# Mutating a minibinder against a DUF4249 family protein

The target is a DUF4249 family protein from Bacteroidota: MWQKVIPSLILLLLFGACNEIEPEYPDEPLIDYQSFVLYISVDELGNKSLFGKLSFEFTDGDGNLGLKALDDDSTTTNLPDTLKYNFFLQVHHYDNGAFIKVPEEEGGILKYRIPYLDKHPLKGTLDLEIYYPVVTYDSLFYSFYIYDRDFNRSNTDSTELVILSGIDLDAD

The starting binder: MLDFIPKDGEFQYIIIKVKVDDKTYVYEALIYKNEDGKWIEYILFYEIDKDGNVYNVKFFSFEVKK

A model of the two together, with the target as the first chain:
């Protein structure tokens, strides 16, 4: 019966491991890039514009992703960025055969707020829609990461190369 | 500063959607330069249930550091 070279002690270890399927995920957030899709849509002003949709999956073993709603804090402007934002993208542009990080002072770090998730989920998906009113770089990629409410930083993940040239609705 | 910041009379618009089970959390932000030359981020947050009902709508704003 146990002739598949699994002794009884090993089977007990496997049974114990199967008996405890939690936590499925580490306490620190983990992200897993899924896709980046360029598309044309209508912006808030009713104009045809270029958009990119970044999609990734996340896990968080203690379910503390997302910042609380800013429903009463007109004073949040004095907070450090890591208290206002929990989702960061680094732009890398392709220049002369190499990818170069765009410096933060040149707009190379995009900062966003993942909303509060009142169900305390262990996993989910996130879509970010990026608006391109002006195509600054012919091609780029994003590296990105998130924080939980305990300031644990996720792994860093990246998009593939994104080609923006030739998609501009109107010539530059 | 940031290359994605719109030119005068333009807007920077972003949407973040987080789907967990049958619930979606939406964060929409509109960033523009006001008449005083300050960059303002306006934020609309809302939740969508499995039937498409929108609830927990909140709106707020703050100045974006250039």
């Amino acid at each position: 019966m146990w002739q598949k070279v699994i002794p009884s002690l090993i089977l007990l270890l496997l049974f114990g491991a199967c008996n405890e399927i939690e936590p499925e995920y580490p306490d620190e957030p983990l992200i897993d890039y899924q896709s980046f899709v360029l598309y044309i849509s209508v912006d808030e002003l009713g104009n045809k514009s270029l958009f990119g949709k970044l999609s990734f999956e996340f896990t968080d073993g203690d379910g503390n992703l997302g910042l609380k709603a800013l429903d009463d804090d007109s004073t949040t402007t004095n907070l450090p960025d890591t208290l206002k934002y929990n989702f960061f993208l680094q732009v890398h542009h392709y220049d002369n055969g190499a990818f170069i990080k765009v410096p933060e002072e040149e707009g190379g770090i995009l900062k966003y707020r993942i909303p509060y998730l009142d169900k305390h989920p262990l996993k989910g998906t996130l879509d970010l829609e990026i608006y391109y009113p002006v195509v600054t770089y012919d091609s780029l990629f994003y590296s990105f990461y998130i924080y939980d409410r305990d300031f644990n930083r996720s792994n860093t993940d990246s998009t593939e190369l994104v080609i923006l040239s030739g998609i501009d609705l109107d010539a530059d | 500063m940031l290359d994605f910041i719109p030119k005068d009379g333009e807007f920077q618009y972003i949407i973040i959607k987080v789907k967990v089970d049958d619930k979606t959390y939406v964060y929409e932000a509109l960033i523009y330069k006001n008449e005083d030359g300050k960059w303002i981020e306006y934020i609309l947050f809302y939740e969508i249930d499995k039937d498409g009902n929108v609830y927990n709508v909140k709106f707020f704003s703050f100045e974006v550091k250039k």

Every structure and effect on binding described here is a computational prediction, not a measurement.

## 1. Binder positions 14 and 17

Ile14 rests on the target's Tyr112, and Lys17 pairs backbones with its Asp127. With arginine in place of Ile14 and glycine in place of Lys17, does predicted affinity rise or fall?

It falls, so the start remains the working design. Both contacts persist, and Arg14 hydrogen-bonds to the target's Lys111 backbone, but binder Phe62 leaves target Thr77. Glycine may loosen the strand, though either mutation could be responsible.

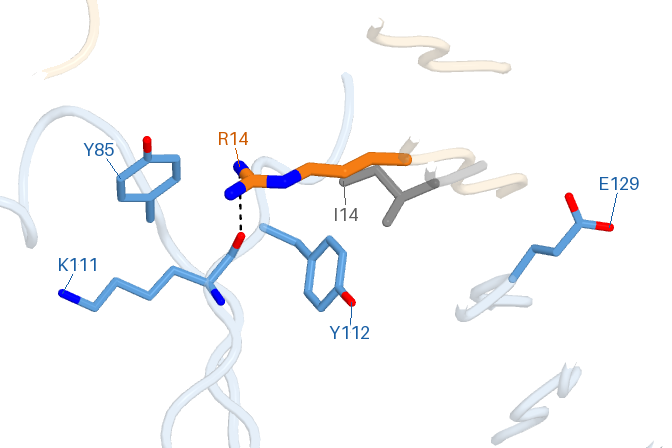
Arginine (orange) in place of Ile14 (gray), near the target's Lys111 and Tyr112 (blue). These views use one predicted model apiece and draw its polar contacts as dashes; the text counts only contacts that most of the models share.

## 2. Binder positions 4 and 18

Phe4 touches the target's Leu110, while Val18 nestles among its Phe58, Leu117 and Leu126. Do leucine in place of Phe4 and serine in place of Val18 weaken predicted binding?

Yes, greatly, and the mutant is dropped. It cannot be placed reliably on the target. Small, polar serine plausibly suits that hydrophobic cluster poorly, but Leu4 may contribute.

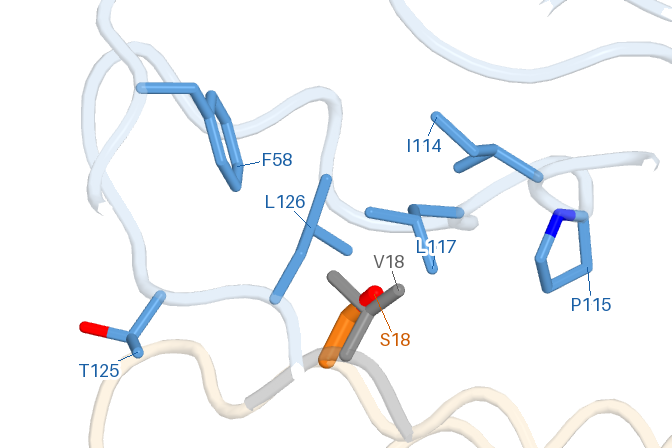
Serine in place of Val18, near the target's Phe58, Leu117 and Leu126.

## 3. Binder positions 18 and 63

Val18 occupies that same cluster, and Glu63 grazes the target's Thr77. With asparagine in place of Val18 and tyrosine in place of Glu63, would the modelled grip loosen?

Yes, sharply, so the working design stands. The bound arrangement is again uncertain. Burying a polar amide at position 18 would probably be costly, although Tyr63 cannot be cleared.

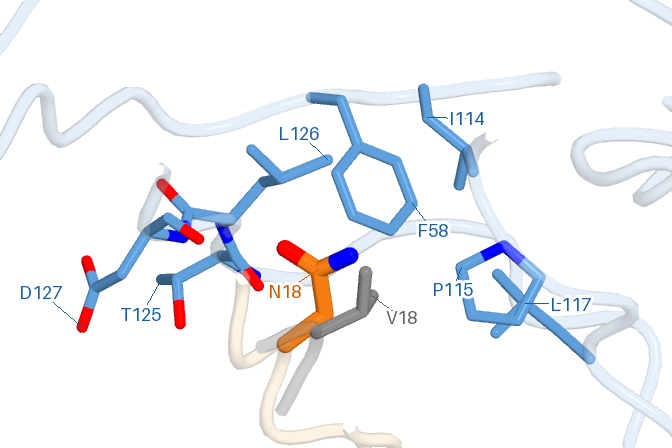
Asparagine in place of Val18, overlaid on the earlier design's pose near the target's Phe58, Leu117 and Leu126.

## 4. Binder positions 14 and 15

Ile14 touches the target's Tyr112; Ile15 lies against its Glu129, their backbones hydrogen-bonded. Do alanine in place of Ile14 and valine in place of Ile15 strengthen the predicted hold?

Yes, and this becomes the working design. Both smaller residues keep those contacts. Binder Met1 reaches target Thr76, while binder Ile16 and Phe62 lose target Leu128 and Thr77, respectively. Less bulk may help the paired strands settle, but the contacts give no clear explanation.

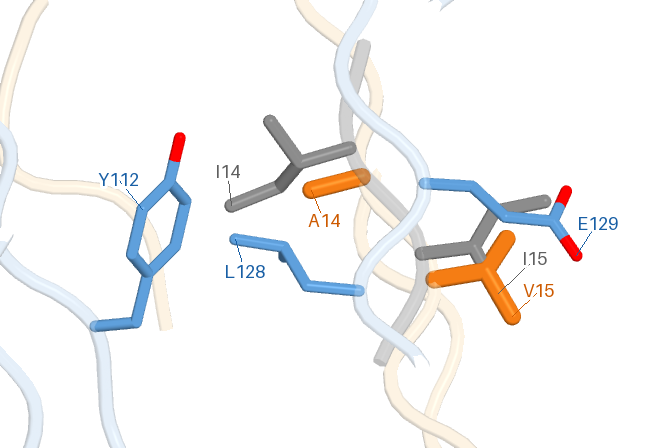
Alanine in place of Ile14 and valine in place of Ile15, near the target's Tyr112, Leu128 and Glu129.

## 5. Binder positions 15 and 63

Val15 lies against the target's Glu129, and Glu63 skims its Thr77. With asparagine in place of both Val15 and Glu63, is the mutant expected to bind less well than the working design?

No, about as well, and it is not adopted. Asn15 keeps only the backbone bond, and Asn63 has no steady partner. Target Glu129 trades a salt bridge with binder Lys17 for a hydrogen bond with binder Tyr13, so losses and gains may cancel.

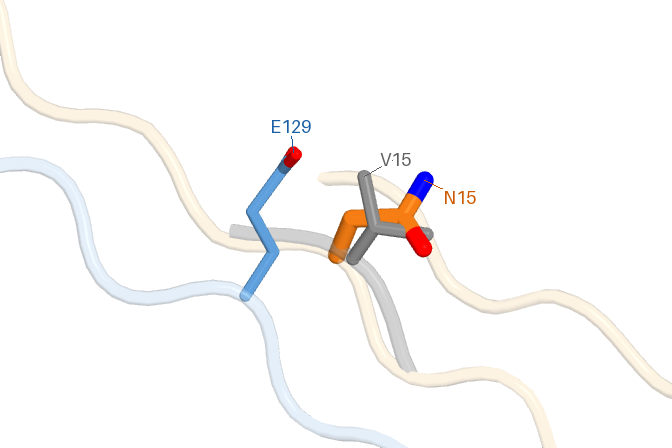
Asparagine in place of Val15, beside the target's Glu129.

## 6. Binder positions 15 and 20

Val15 meets the target's Glu129, and Val20 its Pro121. With lysine in place of Val15 and glycine in place of Val20, is predicted affinity gained or lost?

It is lost, and both valines stay. Lys15 preserves the contacts with target Glu129, but binder Lys17 loses its salt bridge there. Gly20 hardly reaches the proline, so reduced packing and a floppier strand may also contribute.

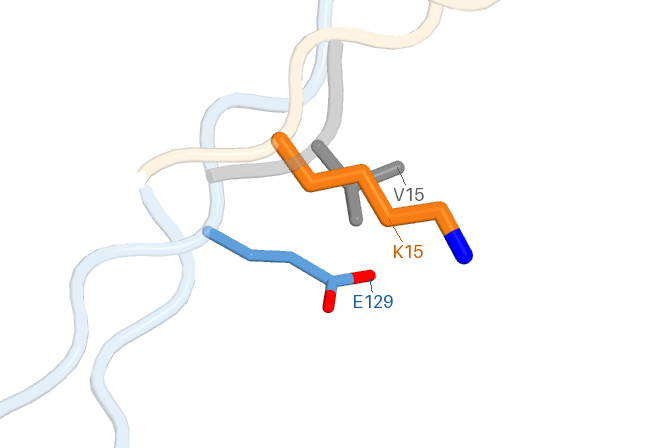
Lysine in place of Val15, beside the target's Glu129.

## 7. Binder positions 14 and 15

Ala14 touches the target's Tyr112, and Val15 its Glu129. Do valine in place of Ala14 and isoleucine in place of Val15 make a weaker predicted binder?

No, modelled binding is essentially unchanged, and the working design stands. Both residues keep their partners, and binder Ile16 regains target Leu128, while binder Glu28 nears the like-charged target Glu44. This modest added bulk appears tolerated.

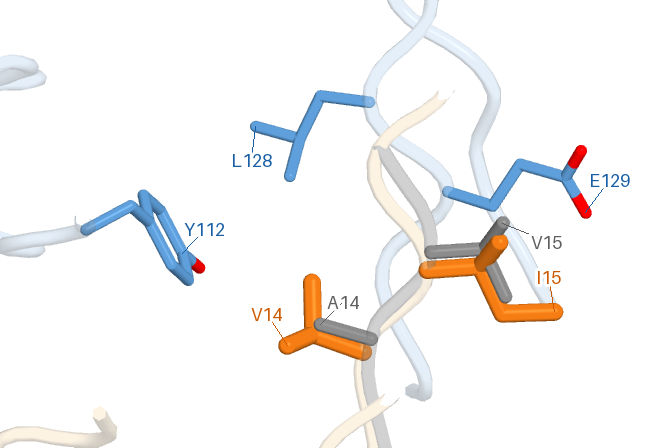
Valine in place of Ala14 and isoleucine in place of Val15, near the target's Tyr112, Leu128 and Glu129.

## 8. Binder positions 3 and 19

Asp3, in a loop, touches the target's Tyr85 and Lys111; Lys19 pairs backbones with its Thr125. Would asparagine in place of Asp3 and glutamate in place of Lys19 loosen the computed grip?

Yes, and neither is kept. Asn3 hydrogen-bonds to the target's backbone at Ile109 and Lys111 but leaves its Tyr85, while Glu19 stays paired. Reversing a positive charge may be unfavorable against this acidic target, though the contacts do not establish that.

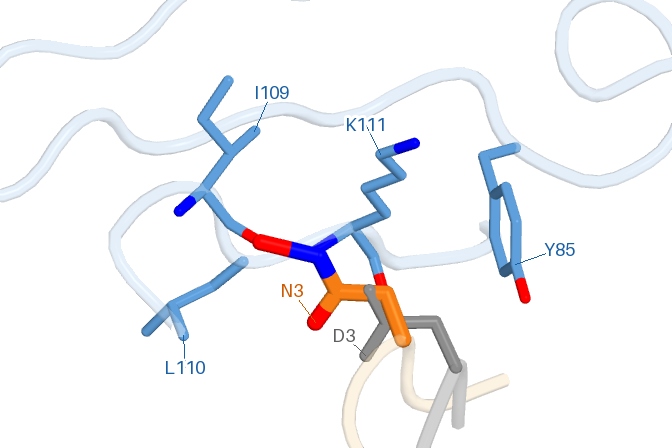
Asparagine in place of Asp3, near the target's Tyr85, Ile109 and Lys111.

## 9. Binder positions 18 and 25

Val18 sits in the hydrophobic cluster, while Tyr25 touches the target's Leu117 and hydrogen-bonds to its Asp118. Do phenylalanine in place of Val18 and serine in place of Tyr25 strengthen the predicted hold?

No, modelled binding is far weaker, and the mutant is discarded. No dependable complex emerges. Phenylalanine may crowd the cluster, and serine is probably too short to replace tyrosine's contacts.

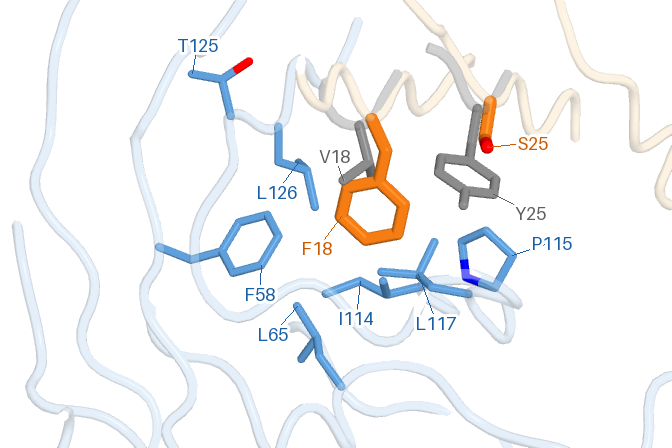
Phenylalanine in place of Val18 and serine in place of Tyr25, near the target's Phe58, Leu117 and Leu126.

## 10. Binder positions 18 and 45

Val18 contacts the target's Phe58, Leu117 and Leu126, and Phe45 covers its Pro115. With phenylalanine in place of Val18 and aspartate in place of Phe45, is the mutant expected to bind less well?

Yes, far less well, so it is set aside. The binder shifts: Phe18 adds the target's Ile114 and Pro115, and Asp45 leaves the proline for a salt bridge with target Arg113. Binder Met1, Asp3 and Lys17 lose contacts, suggesting that the new interactions come at the expense of overall fit.

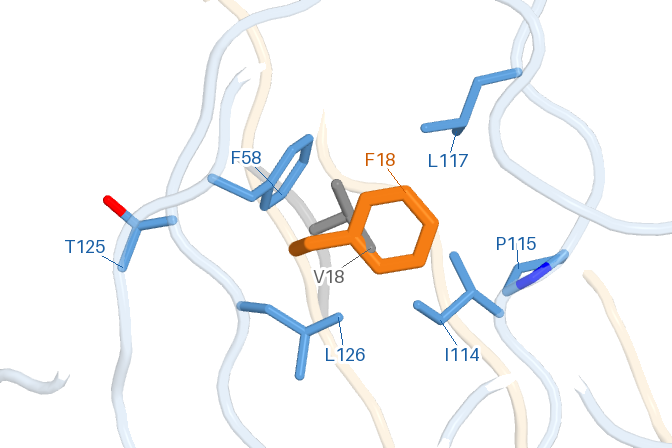
Phenylalanine in place of Val18, near the target's Phe58, Ile114, Pro115, Leu117 and Leu126.

## 11. Binder positions 11 and 63

Phe11, in a loop, spans the target's Asp43, Glu44, Leu45 and Tyr131; Glu63 brushes its Thr77. With leucine in place of Phe11 and glutamine in place of Glu63, does the mutant gain or lose predicted affinity?

It loses, and is not kept. Leu11 retains only target Tyr131, Gln63 stays peripheral, and binder Met1 leaves target Thr76. Losing the broad ring is a plausible cause, though it is not tested alone.

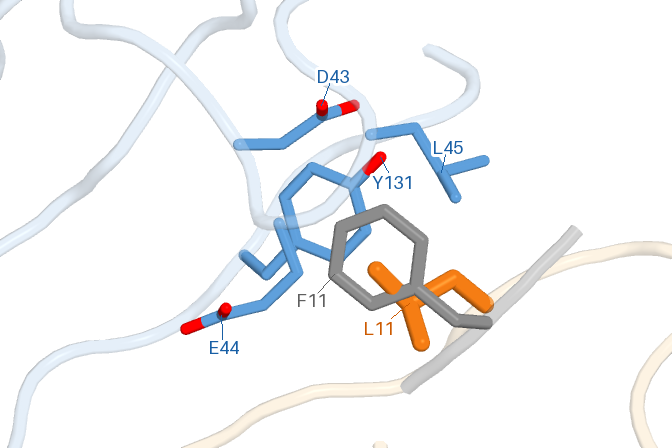
Leucine in place of Phe11, near the target's Asp43, Glu44, Leu45 and Tyr131.

## 12. Binder positions 27 and 65

Tyr27 leans on the target's Pro115, and Lys65 just reaches its Thr77. Do lysine in place of Tyr27 and arginine in place of Lys65 weaken predicted binding?

No, it stays about level, and the working design is retained. Lys27 still touches the proline and hydrogen-bonds to the target's Arg113 backbone, while Arg65 makes no lasting contact. Position 27 apparently needs no ring.

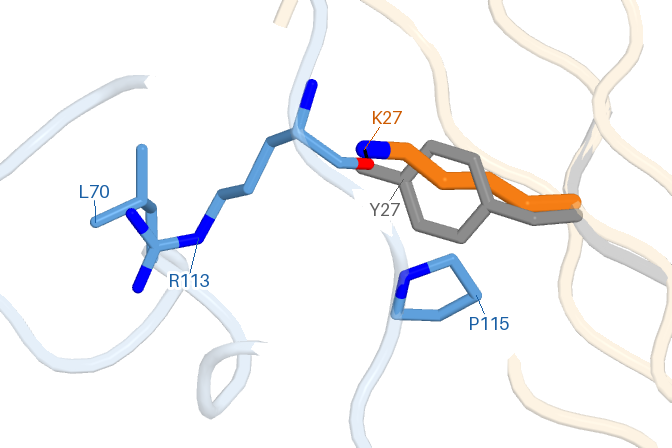
Lysine in place of Tyr27, near the target's Leu70, Arg113 and Pro115.

## 13. Binder positions 11 and 27

Phe11 meets the target's Tyr131 and its loop from Asp43 to Leu45; Tyr27 meets its Pro115. Would tyrosine in place of Phe11 and valine in place of Tyr27 loosen the modelled grip?

No, it tightens, and both mutations enter the working design. Tyr11 loses target Glu44 but keeps the other partners and hydrogen-bonds to target Asp43. Val27 still reaches the proline. The added hydroxyl may help, as may valine's preference for strands; their shares cannot be separated.

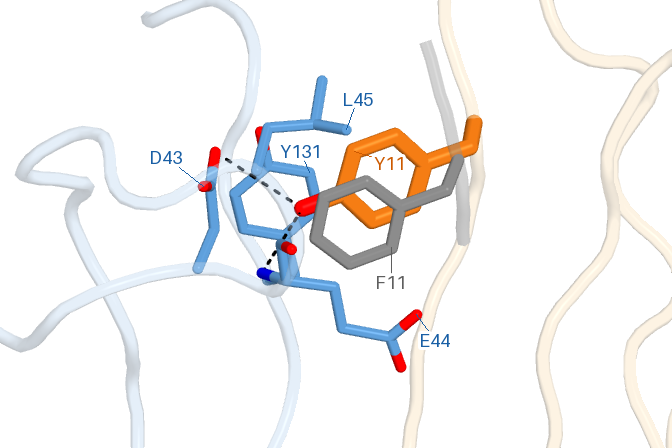
Tyrosine in place of Phe11, near the target's Asp43, Leu45 and Tyr131.

## 14. Binder positions 1 and 20

Met1 grazes the target's Tyr112 and Arg113, and Val20 rests on its Pro121. Do tyrosine in place of Met1 and isoleucine in place of Val20 strengthen predicted binding?

No, it weakens, and neither is carried forward. Tyr1 touches the target's Leu70 and Arg113, hydrogen-bonding to the former's backbone, and Ile20 adds target Leu117. These gains do not explain the result, though binder Asp3 now approaches target Asp81 and may be repelled.

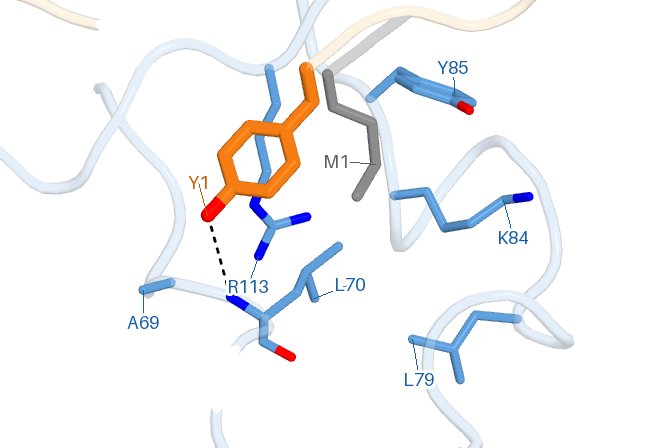
Tyrosine in place of Met1, near the target's Leu70 and Arg113.

## 15. Binder position 15

Val15 touches the target's Glu129 and pairs with its backbone. With isoleucine in place of Val15, is the mutant expected to bind less well than the working design?

No, better, and it becomes the working design. Ile15 keeps only the backbone bond, while binder Tyr11 loses its hydrogen bond to target Asp43 and its contact with target Leu45. The gain belongs to this lone mutation, but the contacts do not explain it.

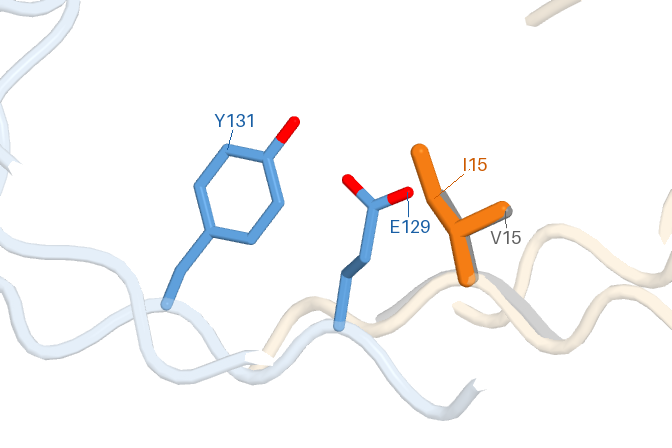
Isoleucine in place of Val15, near the target's Glu129 and Tyr131.

## 16. Binder positions 15 and 45

Ile15 pairs backbones with the target's Glu129, and Phe45 covers its Pro115. With lysine in place of Ile15 and aspartate in place of Phe45, does predicted affinity rise or fall?

It falls steeply, and the mutant is dropped. Its placement on the target is uncertain. Both mutations appeared in earlier setbacks; aspartate probably substitutes poorly for a ring against proline, but lysine may share the blame.

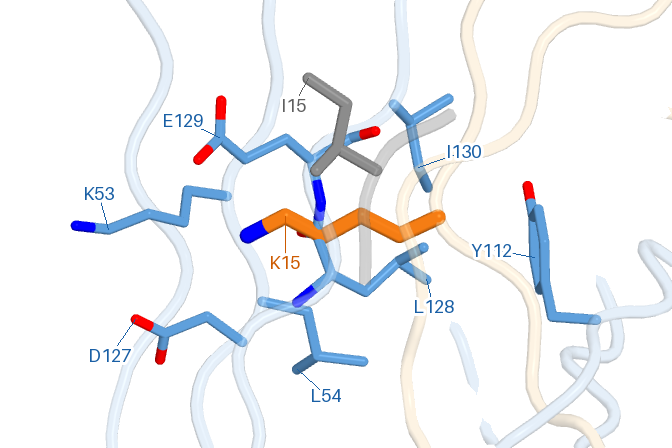
Lysine in place of Ile15, overlaid on the earlier design's pose near the target's Lys53, Asp127 and Glu129.

## What the predictions favor

The best design is mutant 15: MLDFIPKDGEYQYAIIKVKVDDKTYVVEALIYKNEDGKWIEYILFYEIDKDGNVYNVKFFSFEVKK

It has tyrosine in place of Phe11, alanine in place of Ile14 and valine in place of Tyr27, with Ile15 restored. Its interface is confidently modelled, and it is predicted to bind far better than the start.

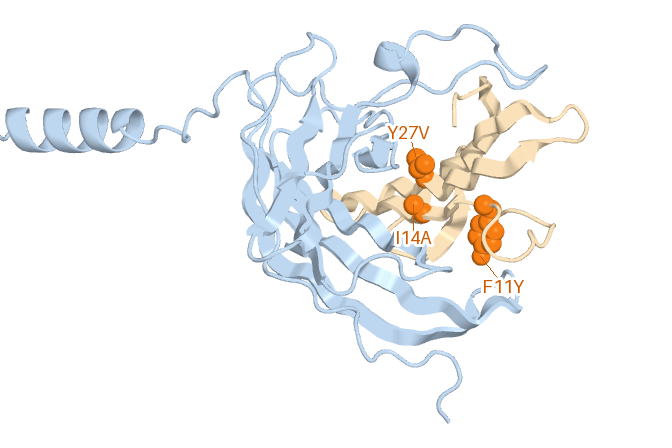
The final complex, with the target pale blue, the binder pale orange and side chains that differ from the start as orange spheres.

The predictions favor a binder strand whose residues 13, 15, 17 and 19 pair backbones with the target's Tyr131, Glu129, Asp127 and Thr125. Along it, the best design sets Ala14, Ile16, Val18 and Val20 against nonpolar target surface, while Lys17 forms a salt bridge with target Glu129. Isoleucine outdoes valine at binder position 15 when changed alone.

Around that strand, the favored binder has an aromatic ring at position 11, Tyr25 and Lys23 engaging target Asp118, and Phe45 with a compact Val27 on target Pro115. Binder residues 60 to 63 meet the target's loop around Thr76, partly through backbone bonds.

The predictions argue against polar or bulky residues at binder position 18, aspartate at 45 and glycine in the pairing strand, although each was tested alongside another mutation. They appear to reward a well-seated strand with snug hydrophobic side chains more than extra contacts alone.